# Side-chain substitutions in a nanobody modelled against Ferredoxin-1

The starting design was a nanobody (VHH) that rested its CDRs and part of its framework against loops and adjoining helical residues of the target, Ferredoxin-1.

Target sequence: MAFVVTDNCIKCKYTDCVEVCPVDCFYEGPNFLVIHPDECIDCALCEPECPAQAIFSEDEVPEDMQEFIQLNAELAEVWPNITEKKDPLPDAEDWDGVKGKLQHLER

Starting nanobody: EVQLVESGGGLVQTGGSLRLSCTASGSISSMLFLGWYRQVPGTQYELVAGIIDKAHIYYEDSVKGRFTISRDNAKNTLYLQMNSLKPEDTGMYYCAGLQEGERSLSWGQGTQVTVSS

Structure prediction before any mutation:
């Protein structure tokens, strides 16, 4: 099982999770992060470190966000690897908690 | 492949203390991650405490201030000091580690911790 980055990360991109990942399995787009499912070792370190509470174990991903499982797998193959924490996006606090942000995803 | 062996579990009363040990068959100084997990049968593994990149230490919120993770590289041993134990701390405790170059955790066989009320 892998961990999955879901909706609330979109437009926030806090990156606290990147700092604690021992295998550097995070990949970044313009306003979102994803986890490579084959590189993830299921250590669970990233989940509690996400300020947006956007990271779930694959089997705990809410029913209305199941599409993020495949989205993480697909984007991790094309997006660049991120290994160091960065500043959140400028308006992260305004977008944190906003629902249905997949329409705002920037590829 | 490194072998990990836990010890120090047992039965203890609420408010008591236990110290778990996890001895490795090889050097732990080069491991990228060392951690303690716990499981109640029929549930998923829960990360209790971990050491990342030698300096970063993680604790689950429910154990902060009560549990202390540490290691002795000379003895190739990881420790978990558990104070002020509660019945909800009951479970099988596993040591796990990630060796440099590996793609999966190495796991111990577990040691039972039972906290009676």
């Amino acid at each position: 099982m892998a961990f999955v980055v879901t909706d609330n990360c979109i437009k926030c991109k806090y990156t606290d999770c990147v700092e604690v990942c021992p295998v550097d399995c995070f990949y970044e787009g313009p306003n979102f992060l994803v986890i490579h499912p084959d590189e993830c070792i299921d250590c669970a370190l990233c989940e509690p470190e996400c300020p947006a509470q956007a990271i779930f174990s694959e089997d705990e991903v809410p029913e209305d966000m199941q599409e993020f499982i495949q989205l993480n797998a697909e984007l991790a193959e094309v997006w660049p690897n991120i290994t160091e924490k960065k500043d959140p996006l400028p308006d992260a606090e305004d977008w944190d908690g906003v629902k249905g942000k997949l329409q705002h995803l920037e590829r | 492949e490194v072998q990990l062996v836990e010890s120090g579990g047992g039965l203890v009363q609420t408010g008591g203390s236990l110290r778990l040990s996890c001895t490795a068959s090889g050097s732990i100084s080069s491991m990228l991650f060392l951690g303690w997990y716990r499981q109640v049968p029929g549930t998923q593994y829960e990360l209790v405490a971990g050491i990342i990149d030698k300096a970063h230490i993680y604790y689950e919120d429910s154990v902060k201030g009560r549990f202390t993770i540490s290691r002795d590289n000379a003895k190739n041993t990881l420790y978990l000091q558990m104070n002020s134990l509660k019945p909800e701390d009951t479970g099988m405790y596993y040591c796990a580690g990630l060796q440099e170059g590996e793609r999966s955790l190495s796991w111990g066989q577990g040691t039972q911790v039972t906290v009676s009320s």

Numbering runs sequentially along each chain rather than by an antibody scheme. Binder F33, L47, I52 and Y58 gathered around target L45, while H56 met target V20, and L98 and L105 met target I41. Framework Y37 and Q44 hydrogen-bonded to the target's C43 backbone and D59, respectively.

Every effect was inferred by comparing modelled interfaces, so structures and outcomes alike were computed, not measured. Each variant was built from and compared with the best design so far, called the reference.

## 1. F33->I and L105->F

Binder F33 in CDR1 lay against target P22 and L45, and L105 in CDR3 against target I41. Predicted affinity after F33->I and L105->F stood far below that of the reference. The variant could not be placed reliably on the target. Either losing the first ring or adding the second may have spoiled the fit.

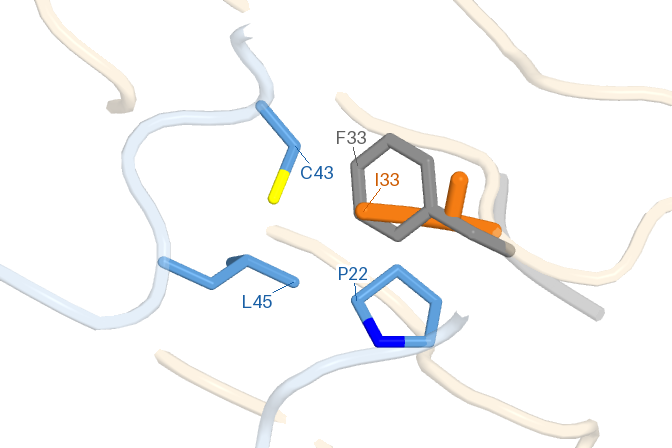
F33->I near target P22, C43 and L45, with the old side chain gray, the new one orange and target residues blue. Dashes in these pictures mark polar contacts in a single prediction; the discussion ignores those that don't recur across predictions.

## 2. I52->M, Y58->W and L105->M

In CDR2, I52 touched target L45 and Y58 touched target L45 and P48, while CDR3's L105 met target I41. For binding, I52->M, Y58->W and L105->M were predicted to make the nanobody far inferior to the reference. No dependable binding arrangement emerged. All three replacements were longer or bulkier, so retaining hydrophobicity was apparently not enough.

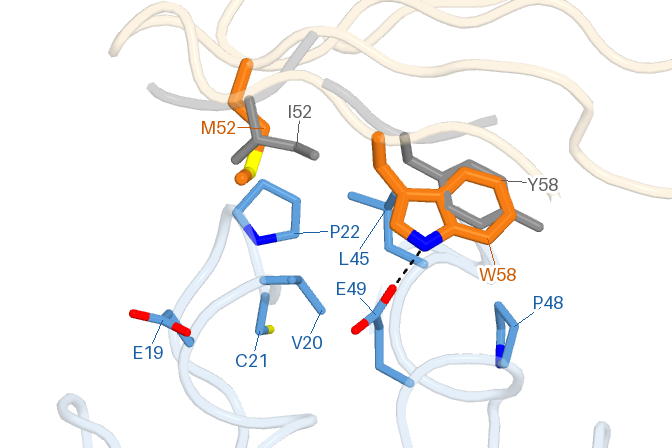
I52->M and Y58->W near target V20, P22, L45 and P48.

## 3. F33->Y, H56->Y and R103->H

Binder F33 contacted target P22 and L45, H56 in CDR2 contacted target V20, and R103 in CDR3 only grazed target I41. Following F33->Y, H56->Y and R103->H, the modelled complex showed improved binding, and this variant became the reference.

Y33 kept its partners and added target C43. Y56 retained target V20 and hydrogen-bonded to target E49, binder I52 also reached V20, and H103 remained peripheral. Tyrosine offers both a ring and a hydroxyl, which plausibly suited this mixed nonpolar and acidic surface, although no mutation could be credited alone.

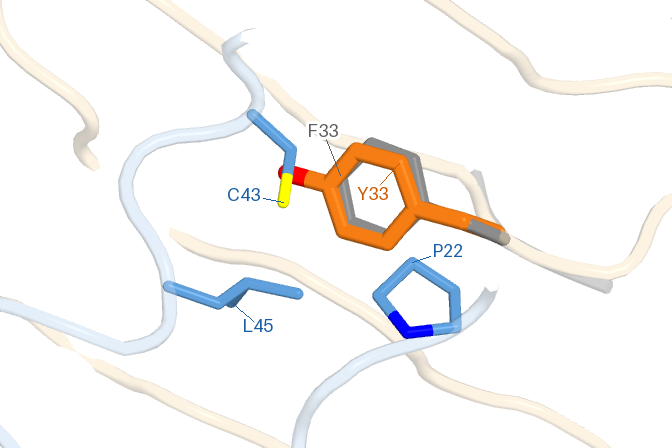
F33->Y beside target P22, C43 and L45.

## 4. L98->A and S104->R

Within CDR3, L98 leaned on target I41 and S104 brushed it. The variant with L98->A and S104->R registered a predicted gain in affinity, and both mutations were carried forward.

A98 and R104 each made only marginal contact with target I41, while binder I52 gained target P22. A smaller residue at 98 may have let the binder settle differently, or arginine may have complemented the acidic target. The contacts did not settle the question.

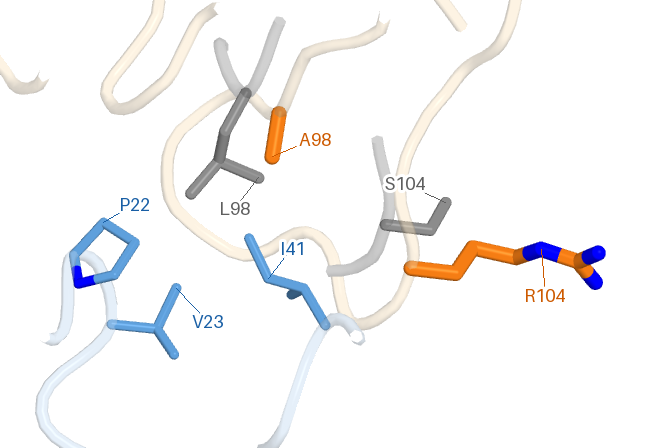
L98->A and S104->R near target P22, V23 and I41.

## 5. Y33->S and L105->F

Binder Y33 spanned target P22, C43 and L45, and L105 adjoined target I41. The variant with Y33->S and L105->F was dropped, as it was predicted to bind far worse. Its position on the target was uncertain. Serine could hardly cover the same surface as tyrosine, but phenylalanine at 105, shared with variant 1, was also a possible cause.

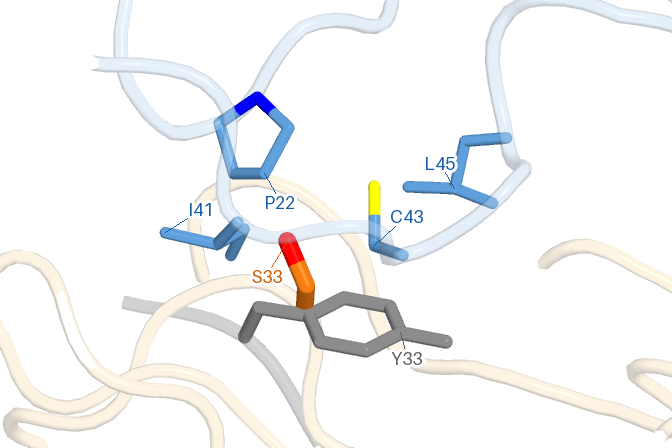
Y33->S near target P22, I41, C43 and L45, with the variant laid onto the earlier design's pose.

## 6. Y33->S, Y56->W and Y58->I

Three binder tyrosines were replaced: Y33 at target P22, C43 and L45, Y56 at target V20, and Y58 at target L45 and P48. Applied together, Y33->S, Y56->W and Y58->I yielded a far looser predicted binder, and the reference was retained.

S33 kept only target P22. W56 touched target E19 and V20, I58 touched target V20, L45 and E49, and binder Q44 bonded to target D59. These new contacts apparently could not replace the coverage supplied by the tyrosines at 33 and 58.

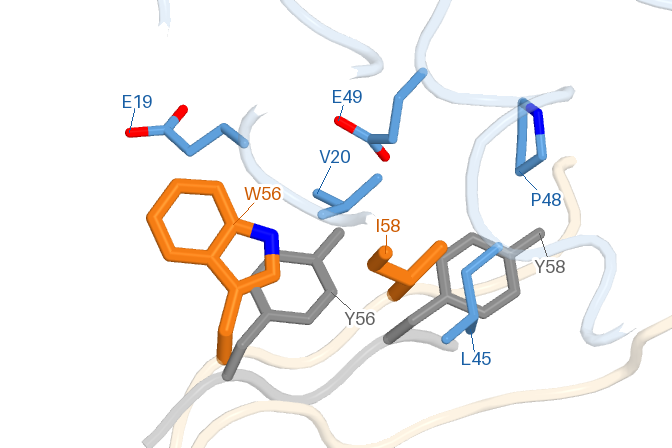
Y58->I and Y56->W near target E19, V20, L45, P48 and E49.

## 7. Y33->N and I52->L

Binder Y33 and I52 shared target P22 and L45, with Y33 also reaching target C43 and I52 target V20. Computed affinity after Y33->N and I52->L fell far below that of the reference. No trustworthy complex was obtained. A small polar amide was probably a poor substitute for a ring on this nonpolar patch, though leucine may have contributed.

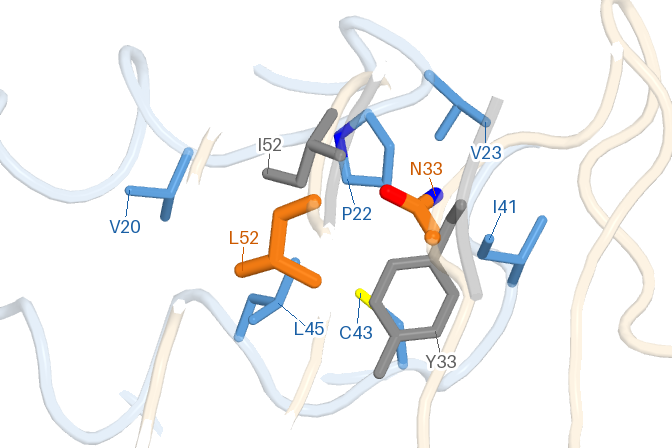
Y33->N and I52->L near target V20, P22, C43 and L45, with the variant laid onto the earlier design's pose.

## 8. K54->R

K54 in CDR2 had no persistent partner on the target. In terms of predicted binding, K54->R left the nanobody about on par with the reference, and it was not adopted. R54 found no lasting partner either, as might be expected when one flexible, positive side chain replaces another.

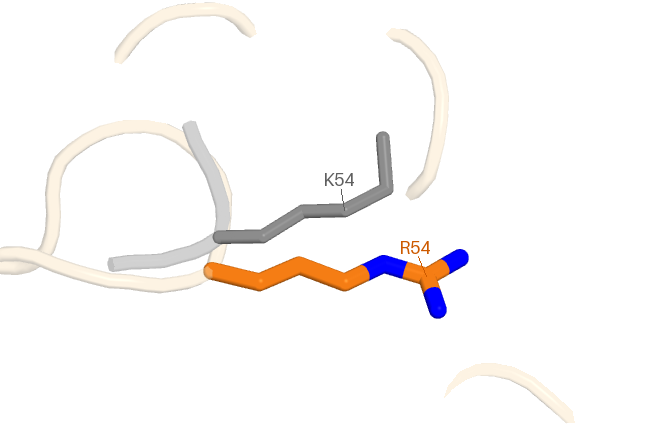
K54->R, with no target residue close enough to be drawn.

## 9. Y33->S and L105->I

Binder Y33 covered target P22, C43 and L45, and L105 sat against target I41. Following Y33->S and L105->I, the complex showed severely impaired predicted binding, and neither mutation was kept. The binding mode was unresolved. Every variant carrying S33 had now fared badly, whatever accompanied it, which implicated loss of the ring without isolating it.

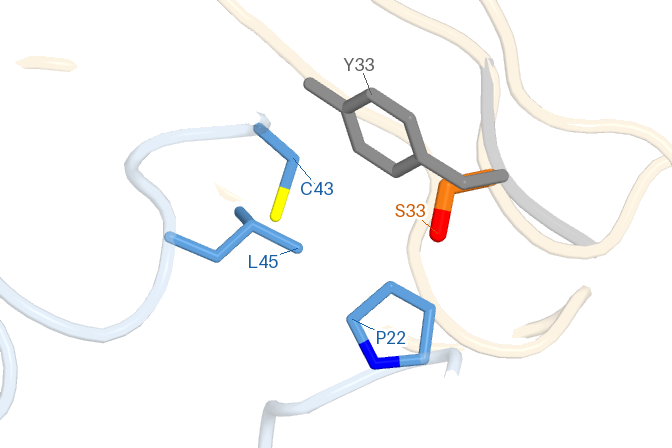
Y33->S near target P22, C43 and L45, with the variant laid onto the earlier design's pose.

## 10. I52->L, Y56->S and H103->S

Binder I52 contacted target V20, P22 and L45, Y56 contacted target V20, and H103 now hydrogen-bonded to the target's D38 backbone. The variant with I52->L, Y56->S and H103->S showed a predicted loss in affinity and was set aside.

L52 preserved the isoleucine's partners. S56, however, lost regular contact, and S103 merely skimmed target D38, C40 and I41 without the hydrogen bond. The serines were probably too short to do the work of the rings they replaced.

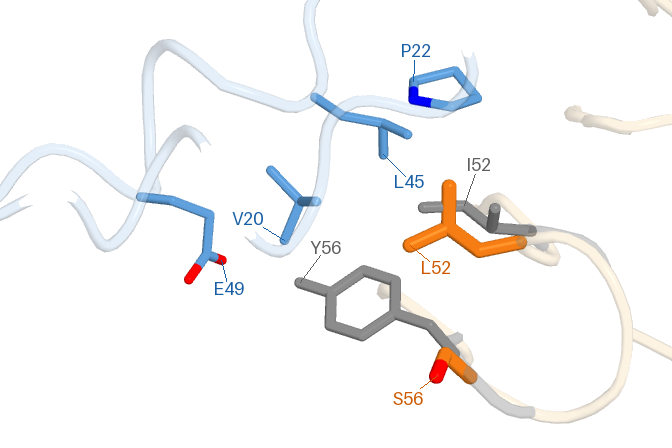
I52->L and Y56->S near target V20, P22, L45 and E49.

## 11. I52->T

Binder I52 lay among target V20, P22 and L45. The I52->T variant was kept as the new reference, being predicted to bind far better.

T52 itself touched only target P22. Elsewhere, binder Y33 and A98 gained packing against target I41, and Y56 against target E49, while Y37 lost its packing against target C43. Threonine keeps isoleucine's branching but is smaller and more polar, and it may have let neighbouring residues seat more closely. This would also fit the poor results of variants carrying methionine or leucine here, although those included other mutations.

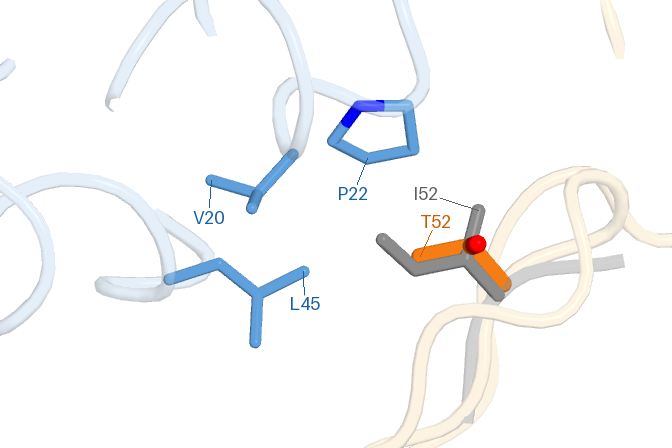
I52->T beside target V20, P22 and L45.

## 12. L32->G and Y58->N

L32 in CDR1 lightly touched target P22 and V23, while Y58 rested on target L45 and P48. Together, L32->G and Y58->N yielded a much looser binder in the prediction and were discarded.

G32 still grazed target P22. N58 kept target L45 and hydrogen-bonded to the target's C43 backbone, but lost P48. Binder Y37 lost its own bond to that backbone, and binder L47 lost target A44 and L45. Removing the ring may have shifted the framework contacts, or glycine may have loosened CDR1.

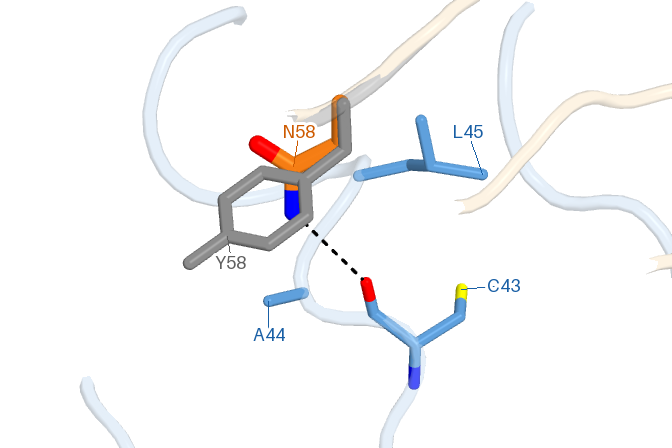
Y58->N near target C43, A44 and L45, with the old binder laid onto the new pose.

## 13. S29->A

S29 in CDR1 made no sustained contact with the target. Predicted affinity after S29->A stood roughly level with that of the reference, which was retained. A29 likewise stayed clear, so the hydroxyl was probably dispensable. Binder Y56 lost its packing against target E49 at no evident cost.

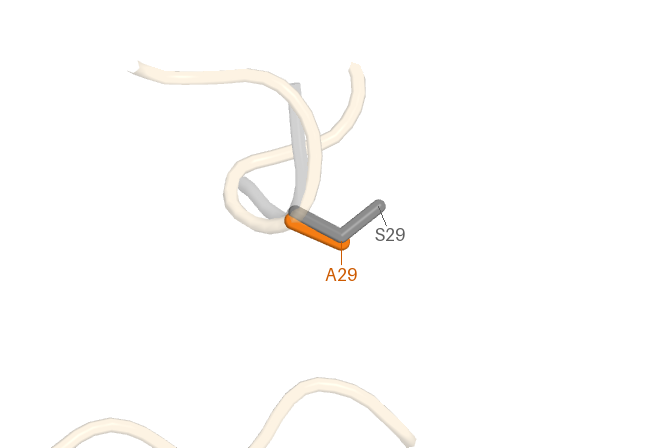
S29->A, with no target residue close enough to be drawn.

## 14. K54->R and H103->Y

In the current reference, binder K54 formed a salt bridge with target D24, while H103 bonded to the target's D38 backbone and touched target E39. For binding, K54->R and H103->Y were predicted to leave the nanobody about on par with the reference, and neither was adopted.

R54 preserved the salt bridge. Y103 kept target E39 but lost the hydrogen bond, and binder Y56 lost its packing against target E49. Retaining a positive charge and a ring apparently sufficed.

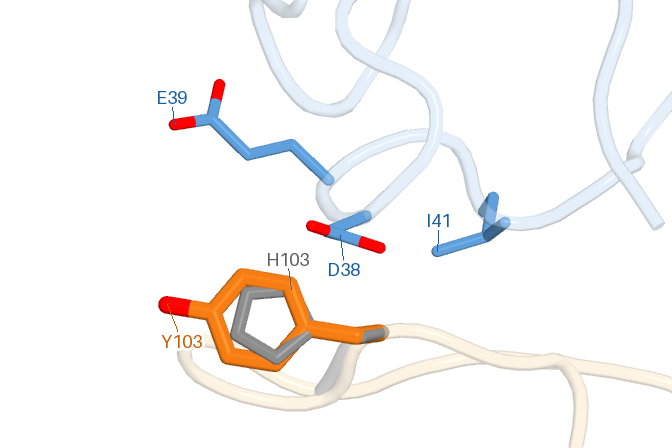
H103->Y near target D38, E39 and I41.

## 15. L105->H

Binder L105 made a nonpolar contact with target I41. Following L105->H, the modelled complex showed greatly impaired binding, so leucine was retained.

H105 touched target I41 and C43 and hydrogen-bonded to the I41 backbone. However, binder Y33 and A98 lost their packing against I41, and H103 against target E39. The rigid, polar ring seemed to gain its contacts at its neighbours' expense. Variants with phenylalanine, methionine or isoleucine here had also fared badly, suggesting a preference for leucine's shape, although only histidine was tested alone.

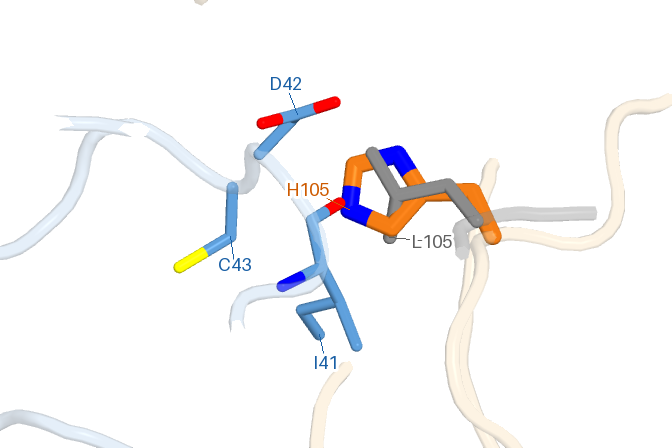
L105->H beside target I41, D42 and C43.

## 16. R104->H

Binder R104 only skimmed target I41. The R104->H variant showed essentially no change in predicted affinity, and the reference stood. H104 was equally peripheral. A full positive charge therefore seemed unnecessary here, hinting that L98->A mattered more in variant 4.

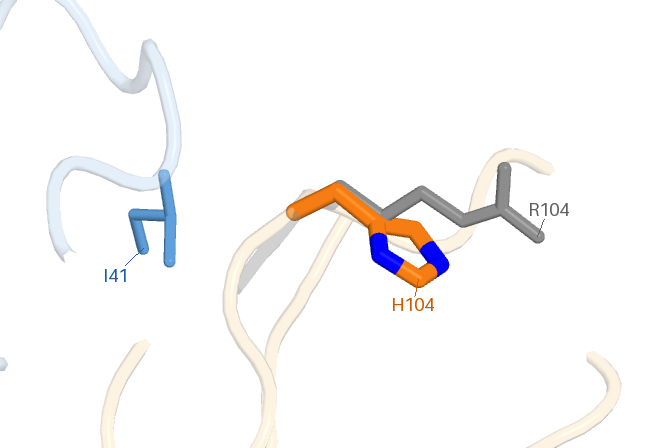
R104->H near target I41.

## The final design and the target's preferences

The best design was variant 11, which carried F33->Y, I52->T, H56->Y, L98->A, R103->H and S104->R. Its interface was modelled with confidence, and it was predicted to bind far better than the starting design.

Final nanobody: EVQLVESGGGLVQTGGSLRLSCTASGSISSMLYLGWYRQVPGTQYELVAGITDKAYIYYEDSVKGRFTISRDNAKNTLYLQMNSLKPEDTGMYYCAGAQEGEHRLSWGQGTQVTVSS

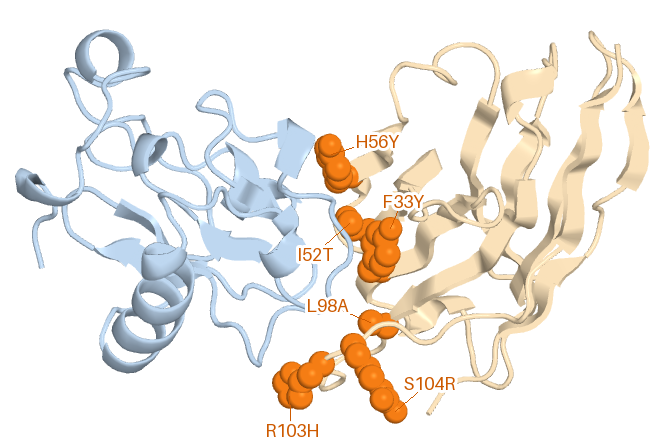
The final complex, with the target pale blue, the binder pale orange and side chains that differ from the start as orange spheres.

The predictions favoured a binder that covered the target's nonpolar patch with well-placed tyrosines: Y33 across target P22, I41, C43 and L45, Y58 on target L45 and P48, and Y56 on target V20 and L45 with a hydrogen bond to E49. Alongside these, they favoured a small threonine at binder position 52 and, by target I41, alanine at 98 and leucine at 105. Framework Y37 and L47, never mutated, held the target's C43 backbone and its A44 and L45, respectively.

At the acidic rim, lysine or arginine at binder position 54 paired with target D24, and histidine or tyrosine at 103 met target E39. Positions 29 and 104 tolerated the alternatives tried. The predictions disfavoured small polar replacements for the tyrosines (though these were always tested alongside other mutations), bulkier residues at 52, and new hydrogen bonds gained at the cost of surrounding packing.